The binder covers a patch of strands and loops on an MmcQ/YjbR family DNA-binding protein from Trichococcus, a surface that mixes aromatic rings with charged side chains.

The target sequence: MEELHTVRNRLIALCQEHAHVIEDYPFGDSEWTVMRHEGNRKTFAYIYERNGEIWLNVKNTPERNDYLRETIPEIMPAYHMNKTHWITLRLVSEELYPIADRIITESYRLTQTKPRKKALARQKEEEL

The starting binder, a nanobody numbered sequentially along its chain: QVQLQESGGGLVQAGGSLRLSCAASGNSISEFMVGWYRQAPGKEREFVAGIMGGTTNYADSVKGRFTISRDNAKNTVYLQMNSLKPEDTAVYYCAAEHKEYSKKYWGQGTQVTVSS

Backbone model:
């Protein structure tokens, strides 16, 4: 098992592989990392220490979250978040990084402002 | 949306204690990450303590002296400040940030003055 600092940094790196990502610290410390979209400021991942482990919270659809919780033992209903749309993955082994990468990517995509919707909103404001 | 009101500040001798309260209205405090910040004259605002669910974090300068807690029934977050030092003199602010959106709300602040 890697040290907690290393696990946290690897998860942050997975998040930062996506475009226009902000790494934020709402408590002003390094223990709670919040990964957000720069443009719309929505959160797509939380990375934090709990019970001597690194935990990752991500967003997805209720159906996808049900599947993940039923099939991956290290995935559970989200800690401190809406349990229908958020899950927690416990990063307790290196085998879980491919799963972490996948669910981070899904959360990033789900929370991203769609280009067509953004363009339409800007166009409507200009017509007023 | 949430409105925050701090209270409990005042003048206290070094070594003394104060308990600050951050009462929330307009929404449940449980939907937010809540923190205490402070700003001394001529300095930038700095993080003191934060709470999200059962998880708490503290600035190194206050660890072991300050305790943050939450009472969901009263919709209030507390900061118990013990062993106060003159260096703790500042305006203390409560802040709440929504868990799902980057939206932060601030209280008006409460003065804490620690005399030597």
């Amino acid at each position: 098992m890697e040290e907690l600092h290393t696990v946290r940094n690897r998860l942050i790196a997975l998040c930062q592989e996506h475009a226009h990502v902000i790494e934020d610290y709402p408590f002003g410390d390094s223990e709670w990392t919040v990964m957000r979209h720069e443009g719309n400021r929505k959160t797509f991942a939380y990375i934090y220490e709990r019970n001597g482990e690194i935990w990752l919270n991500v967003k997805n659809t209720p159906e996808r979250n049900d599947y993940l919780r039923e099939t991956i033992p290290e995935i559970m209903p989200a800690y401190h978040m809406n349990k229908t749309h958020w899950i927690t993955l416990r990063l307790v082994s290196e085998e879980l990084y491919p799963i972490a990468d996948r669910i981070i990517t899904e959360s990033y995509r789900l929370t991203q402002t769609k280009p067509r919707k953004k363009a339409l909103a800007r166009q409507k404001e200009e017509e007023l | 949306q949430v409105q925050l009101q701090e209270s409990g500040g005042g003048l206290v001798q070094a070594g003394g204690s104060l308990r600050l309260s951050c009462a929330a209205s307009g929404n449940s405090i449980s939907e937010f990450m809540v923190g205490w910040y402070r700003q001394a004259p001529g300095k930038e605002r700095e993080f003191v303590a934060g709470i999200m669910g059962g998880t708490t974090n503290y600035a190194d300068s206050v660890k072991g002296r300050f305790t943050i807690s939450r009472d969901n029934a009263k919709n209030t977050v507390y900061l118990q400040m013990n062993s106060l030092k003159p260096e703790d003199t500042a305006v203390y602010y409560c802040a709440a940030e929504h868990k799902e959106y980057s939206k932060k709300y601030w209280g008006q602040g409460t003065q804490v003055t620690v005399s030597s």

The structures are predictions, and every outcome is calculated from them, not measured. The nanobody's CDR1 and framework lie against the target's Pro26 and Phe27, CDR2 meets target Trp32, Tyr79 and His80, and CDR3 reaches toward target Arg36, Lys42 and Trp86. Each variant is built on the best design so far, the working design, and compared with it.

The first variant is M33I/T55F. In CDR1, Met33 rests on target Pro26, Phe27 and Tyr46; in CDR2, Thr55 touches target Trp32 and hydrogen-bonds to Arg50. The predicted effect is neutral, so the starting design stays. Phe55 spreads over target Trp32, Tyr48, Arg50 and Tyr79 without the hydrogen bond, while Ile33 loses Tyr46. Gains and losses may cancel.

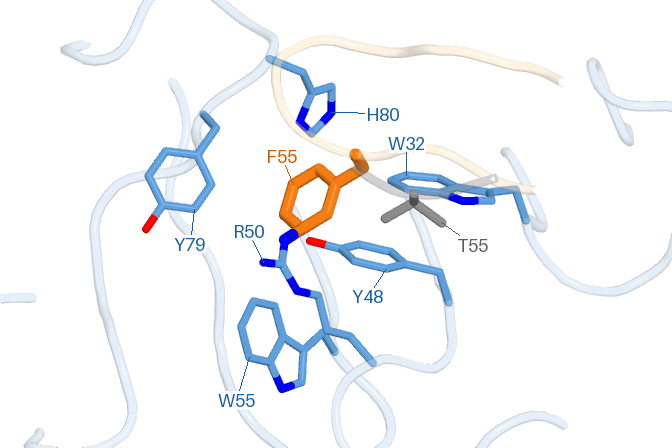
T55F beside target Trp32, Tyr48, Arg50 and Tyr79, with the old side chain gray, the new one orange and target residues blue. Each close-up shows one of several predicted models, with close polar atoms joined by dashes; a bond that most other predictions lack is treated as absent in the text.

V34Y/E100L changes Val34 in CDR1, which grazes target Phe27, and Glu100 in CDR3, which lies against target Trp86. It scores below the working design and is dropped. No reliable pose emerges, so neither the added bulk nor the lost charge can be singled out.

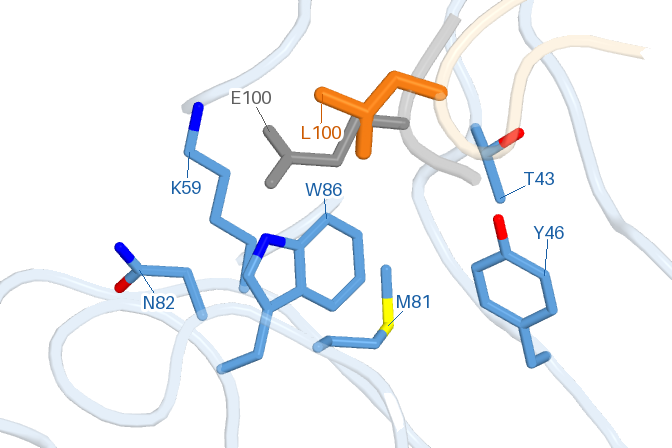
E100L with target Thr43, Lys59 and Trp86.

In T55K/E97D, the binder gives up Thr55, with its hydrogen bond to target Arg50, and CDR3's Glu97, which forms a salt bridge with target Arg36 and sits near Asp24. The predicted effect is negative, and the placement is uncertain. Lysine might be repelled by Arg50, or the shorter aspartate might struggle to reach Arg36.

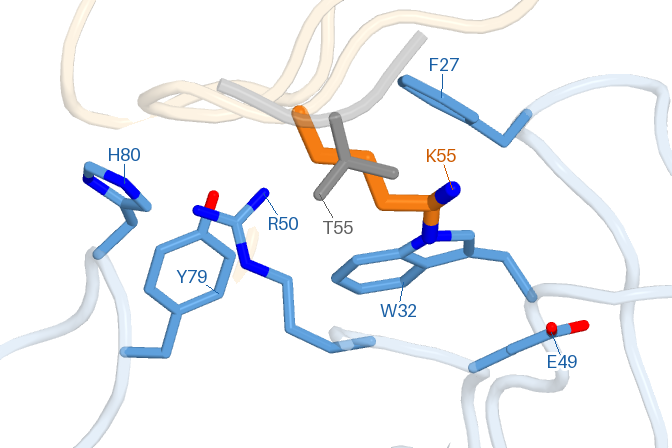
T55K with target Trp32, Arg50 and Tyr79.

G54D/E100F alters CDR2's Gly54, whose backbone hydrogen-bonds to target Tyr79, along with Glu100, the neighbor of target Trp86. This pair scores below the working design, with no dependable pose. A ring might seem a natural partner for tryptophan, but target Lys59 is also nearby and may prefer an acid.

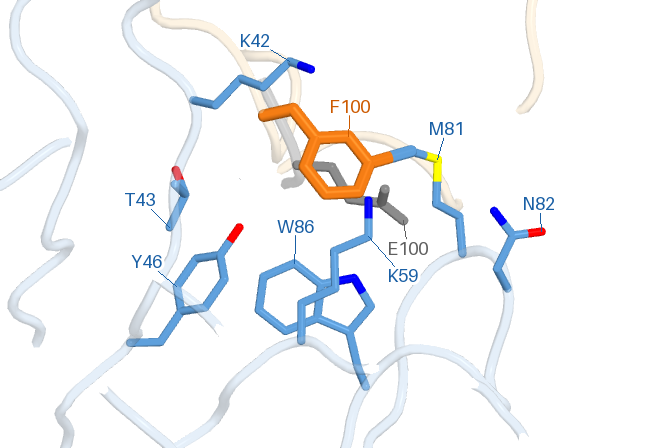
E100F with target Lys59, Asn82 and Trp86.

T55I/S102V replaces two hydroxyl-bearing residues: Thr55, bonded to target Arg50, and CDR3's Ser102, which hydrogen-bonds to target Arg36 and pairs backbones with Arg41. The predicted effect is negative. The complex is too uncertain to read, though neither new side chain can hydrogen-bond to an arginine.

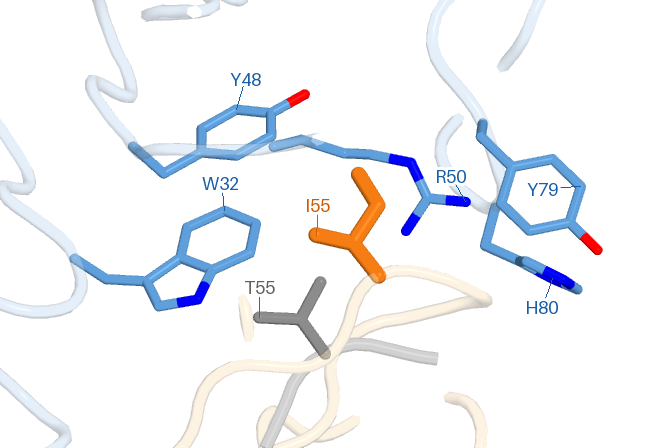
T55I with target Trp32, Tyr48 and Arg50.

Next comes I51P/E97K. Ile51 in CDR2 only brushes target Phe27, while Glu97 pairs with target Arg36. The variant scores below the working design and finds no convincing pose. Reversing the charge would set lysine against arginine, and proline could distort the binder's strand.

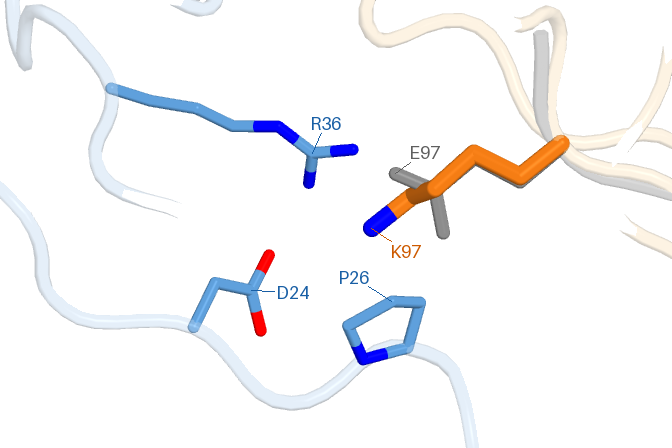
E97K, overlaid on the earlier design's pose, with target Asp24, Pro26 and Arg36.

K99Q/K103N edits two CDR3 lysines. Lys99 touches target Met81 and hydrogen-bonds to Tyr46 through its own backbone and to the backbone of His80; Lys103 has no lasting contact. Predicted binding is essentially unchanged, and the starting design stays. Gln99 keeps all three interactions, suggesting that they need no positive charge. Asn103 remains out of contact, and binder Ser102 loses its bond to target Arg36.

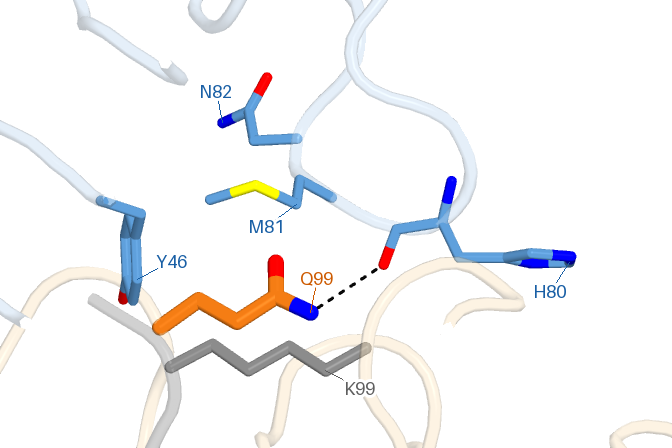
K99Q with target Tyr46, His80 and Met81.

T55M/N57L falls within CDR2, where Thr55 contacts target Trp32 and Arg50, and Asn57 hydrogen-bonds to target Asp29 and touches Glu31. The predicted effect is positive, and this becomes the working design. Met55 lies along target Trp32, Tyr48 and Arg50, while Leu57 meets Phe27. Covering these rings with nonpolar side chains probably outweighs the two lost hydrogen bonds, though the edits' separate shares are unknown.

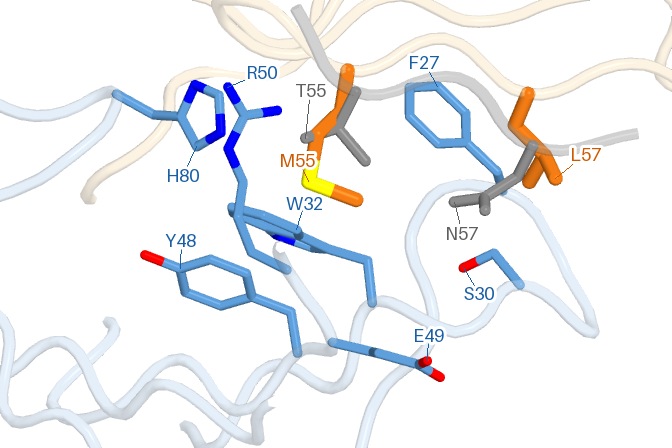
T55M/N57L with target Phe27, Trp32, Tyr48 and Arg50.

G54L/E100H follows. Gly54 now only skims target Arg50 and Tyr79, whereas Glu100 pairs backbones with target Thr43 and forms a salt bridge with Lys59. The variant scores far below the working design, without a trustworthy pose. Losing the salt bridge is a plausible cause, but leucine may contribute.

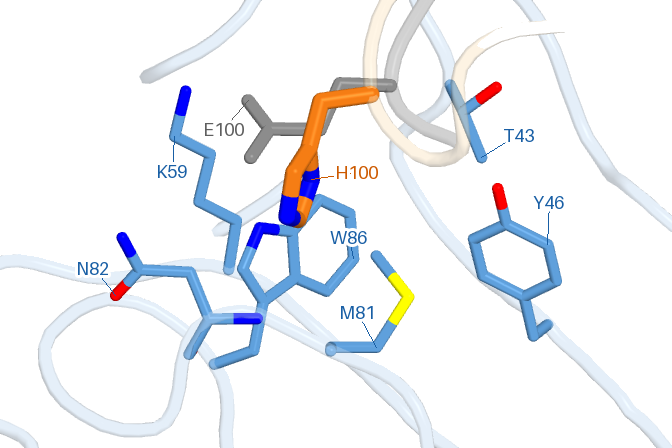
E100H, overlaid on the earlier design's pose, with target Thr43, Lys59 and Trp86.

G35K/G50F puts side chains on two binder glycines, in CDR1 and CDR2, each in slight contact with target Phe27. The predicted effect is strongly negative, and no clear binding mode remains. The glycines may leave room for the target's ring, which larger residues would crowd out.

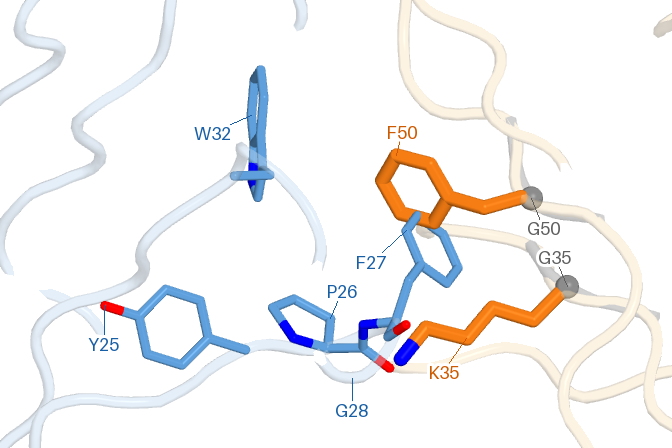
G35K/G50F, overlaid on the earlier design's pose, with target Pro26, Phe27 and Trp32.

In M52P/G54Q, both in CDR2, the outgoing Met52 rests on target Trp32, and Gly54 lightly touches target Arg50 and Tyr79. This scores above the working design and replaces it. Pro52 contacts both target Phe27 and Trp32, and the backbones of Gln54 and Met55 hydrogen-bond to target Tyr79, although binder Ser102 loses its bond to target Arg36. The pair may hold the loop in a better-fitting shape.

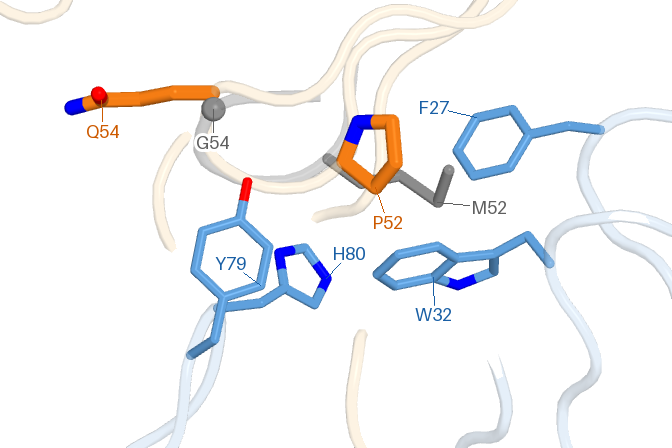
M52P/G54Q with target Phe27, Trp32, Tyr79 and His80.

Q54I/E100W changes Gln54, with its backbone bond to target Tyr79, and Glu100, which now hydrogen-bonds to target Thr43 and Trp86 besides pairing with Lys59. The predicted effect is strongly negative, leaving the pose unresolved. Tryptophan is bulky and cannot supply the salt bridge, though branched isoleucine could also strain CDR2.

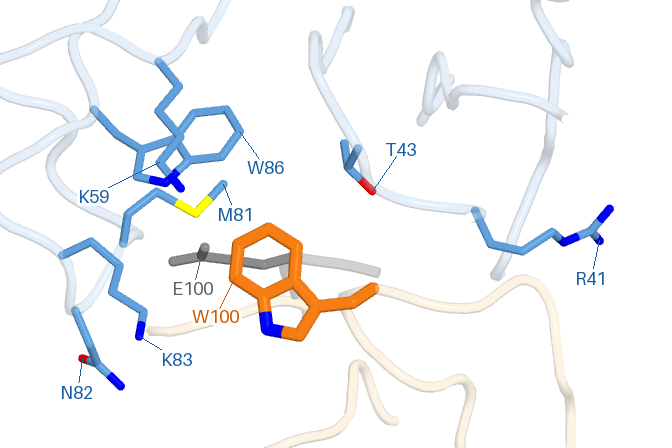
E100W with target Thr43, Lys59 and Trp86.

L57D/K99D introduces two acids. Leu57 sits against target Phe27, while Lys99 hydrogen-bonds to target Tyr46 and His80 and lies along His80 and Met81. The variant falls far below the working design and has no credible pose. Aspartate is probably a poor cover for Phe27, and may be too short to do what lysine and glutamine do at 99.

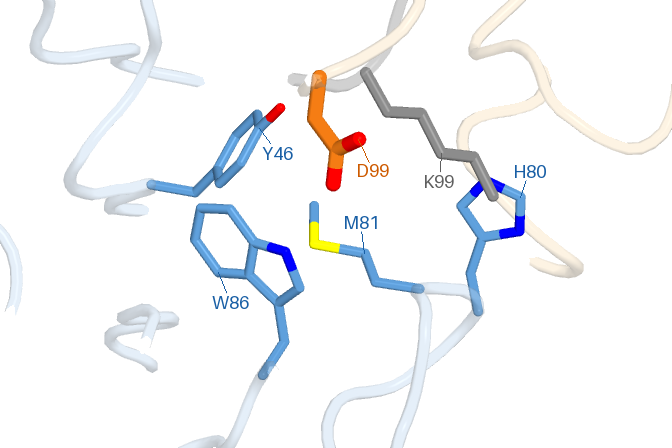
K99D with target Tyr46, His80 and Met81.

V34R/Y101D swaps Val34, at the fringe of target Phe27, and CDR3's Tyr101, which leans on target Lys42. The predicted effect is strongly positive, and both edits enter the working design. Yet Arg34 hardly reaches Phe27, and Asp101 only grazes target Asn40, Arg41 and Lys42. Elsewhere, binder Pro52, Leu57 and Lys99 gain contacts with target His80, Ser30 and Thr43, respectively. Binder Glu97 moves clear of target Asp24, while Ser102 loses its backbone pairing with target Arg41. An acid may suit this basic loop, but the new residues' own contacts do not explain so large a gain.

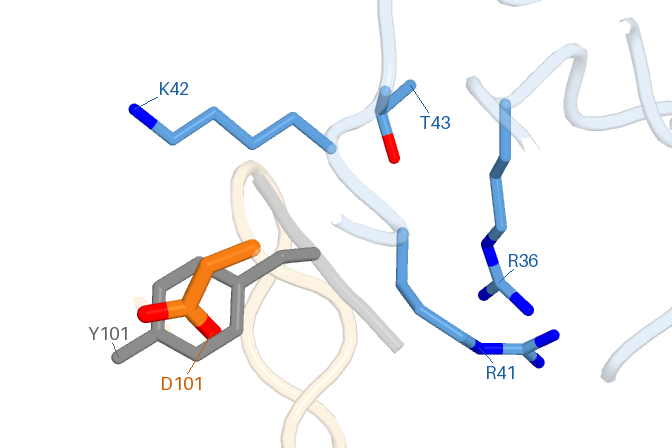
Y101D with target Arg36, Arg41 and Lys42.

R34K/D101V revisits those positions, where Arg34 is marginal to target Phe27 and Asp101 to the target's Asn40–Lys42 loop. It scores below the working design and is set aside. Lys34 is equally peripheral, while Val101 packs against target Arg41 and Lys42. However, binder Lys99 and Glu100 lose hydrogen bonds to target Thr43 and Asn82, and binder Glu97 again nears target Asp24. Charge may matter more than packing at 101, though the edit at 34 could also be responsible.

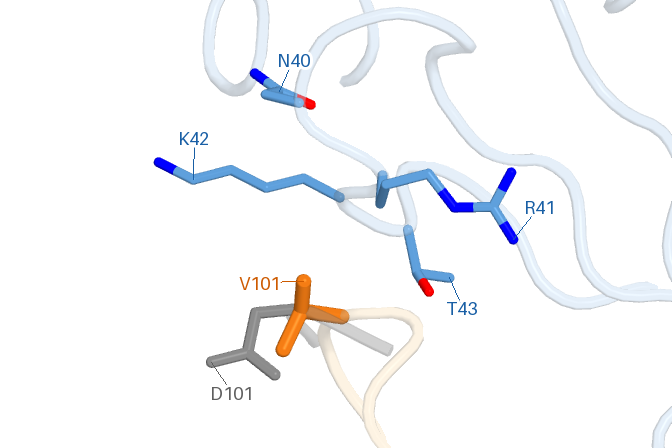
D101V with target Asn40, Arg41 and Lys42.

G53L/E100H alters CDR2's Gly53, whose backbone hydrogen-bonds to target His80, and Glu100, which engages target Thr43, Lys59, Asn82 and Trp86. The predicted effect is strongly negative. His100 keeps the backbone pairing with Thr43 and the packing on Trp86, but loses the salt bridge and the bonds to Asn82 and Trp86. Leu53 meets target Trp32, His80 and Met81 without glycine's hydrogen bond, and contacts shift around it. The added packing apparently cannot repay the lost polar interactions.

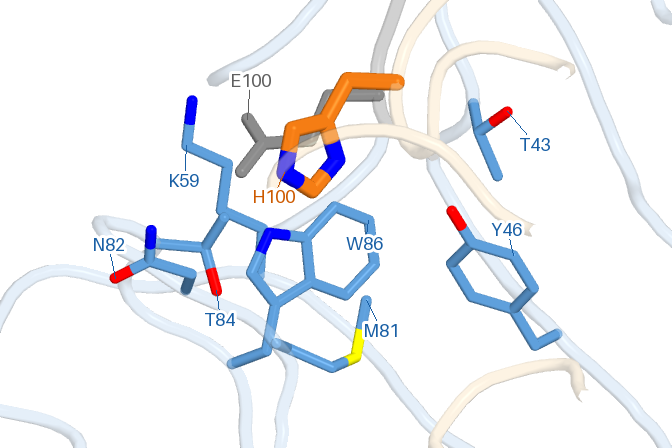
E100H with target Thr43, Lys59, Asn82 and Trp86.

The best design overall carries V34R/M52P/G54Q/T55M/N57L/Y101D. It scores far above the start, with a confidently predicted interface.

Its sequence: QVQLQESGGGLVQAGGSLRLSCAASGNSISEFMRGWYRQAPGKEREFVAGIPGQMTLYADSVKGRFTISRDNAKNTVYLQMNSLKPEDTAVYYCAAEHKEDSKKYWGQGTQVTVSS

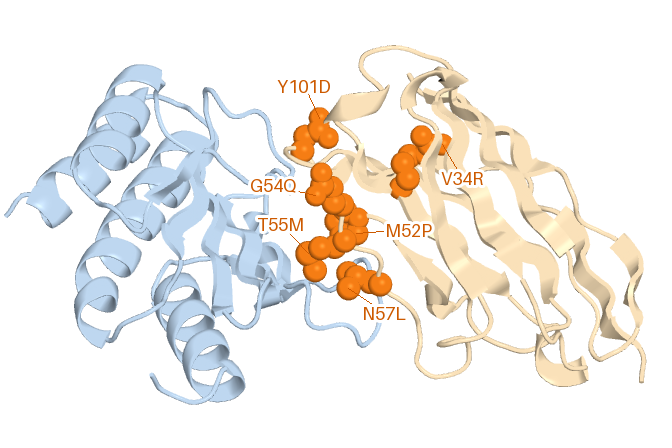
The final complex, with the target pale blue, the binder pale orange and side chains that differ from the start as orange spheres.

The predictions favor nonpolar cover for the target's Phe27 and Trp32, supplied by binder Met33, Phe47, Pro52, Met55 and Leu57, together with a CDR2 backbone that hydrogen-bonds to target Tyr79 and His80. In CDR3 they favor acids facing basic residues: Glu97 at target Arg36, Glu100 at Lys59 and, less certainly, Asp101 near Arg41 and Lys42, accompanied by Arg34 in CDR1. Binder position 99 accepts a long polar side chain, lysine or glutamine, and Ser102 offers a hydroxyl to target Arg36.

They argue against bulk at binder glycines 35, 50 and 53, aspartate at 57 and 99, and replacing Glu97 or Glu100. Because the edits come in pairs, these cautions are inferences. The most consistent concerns Glu100, since every variant that removes it scores below its working design.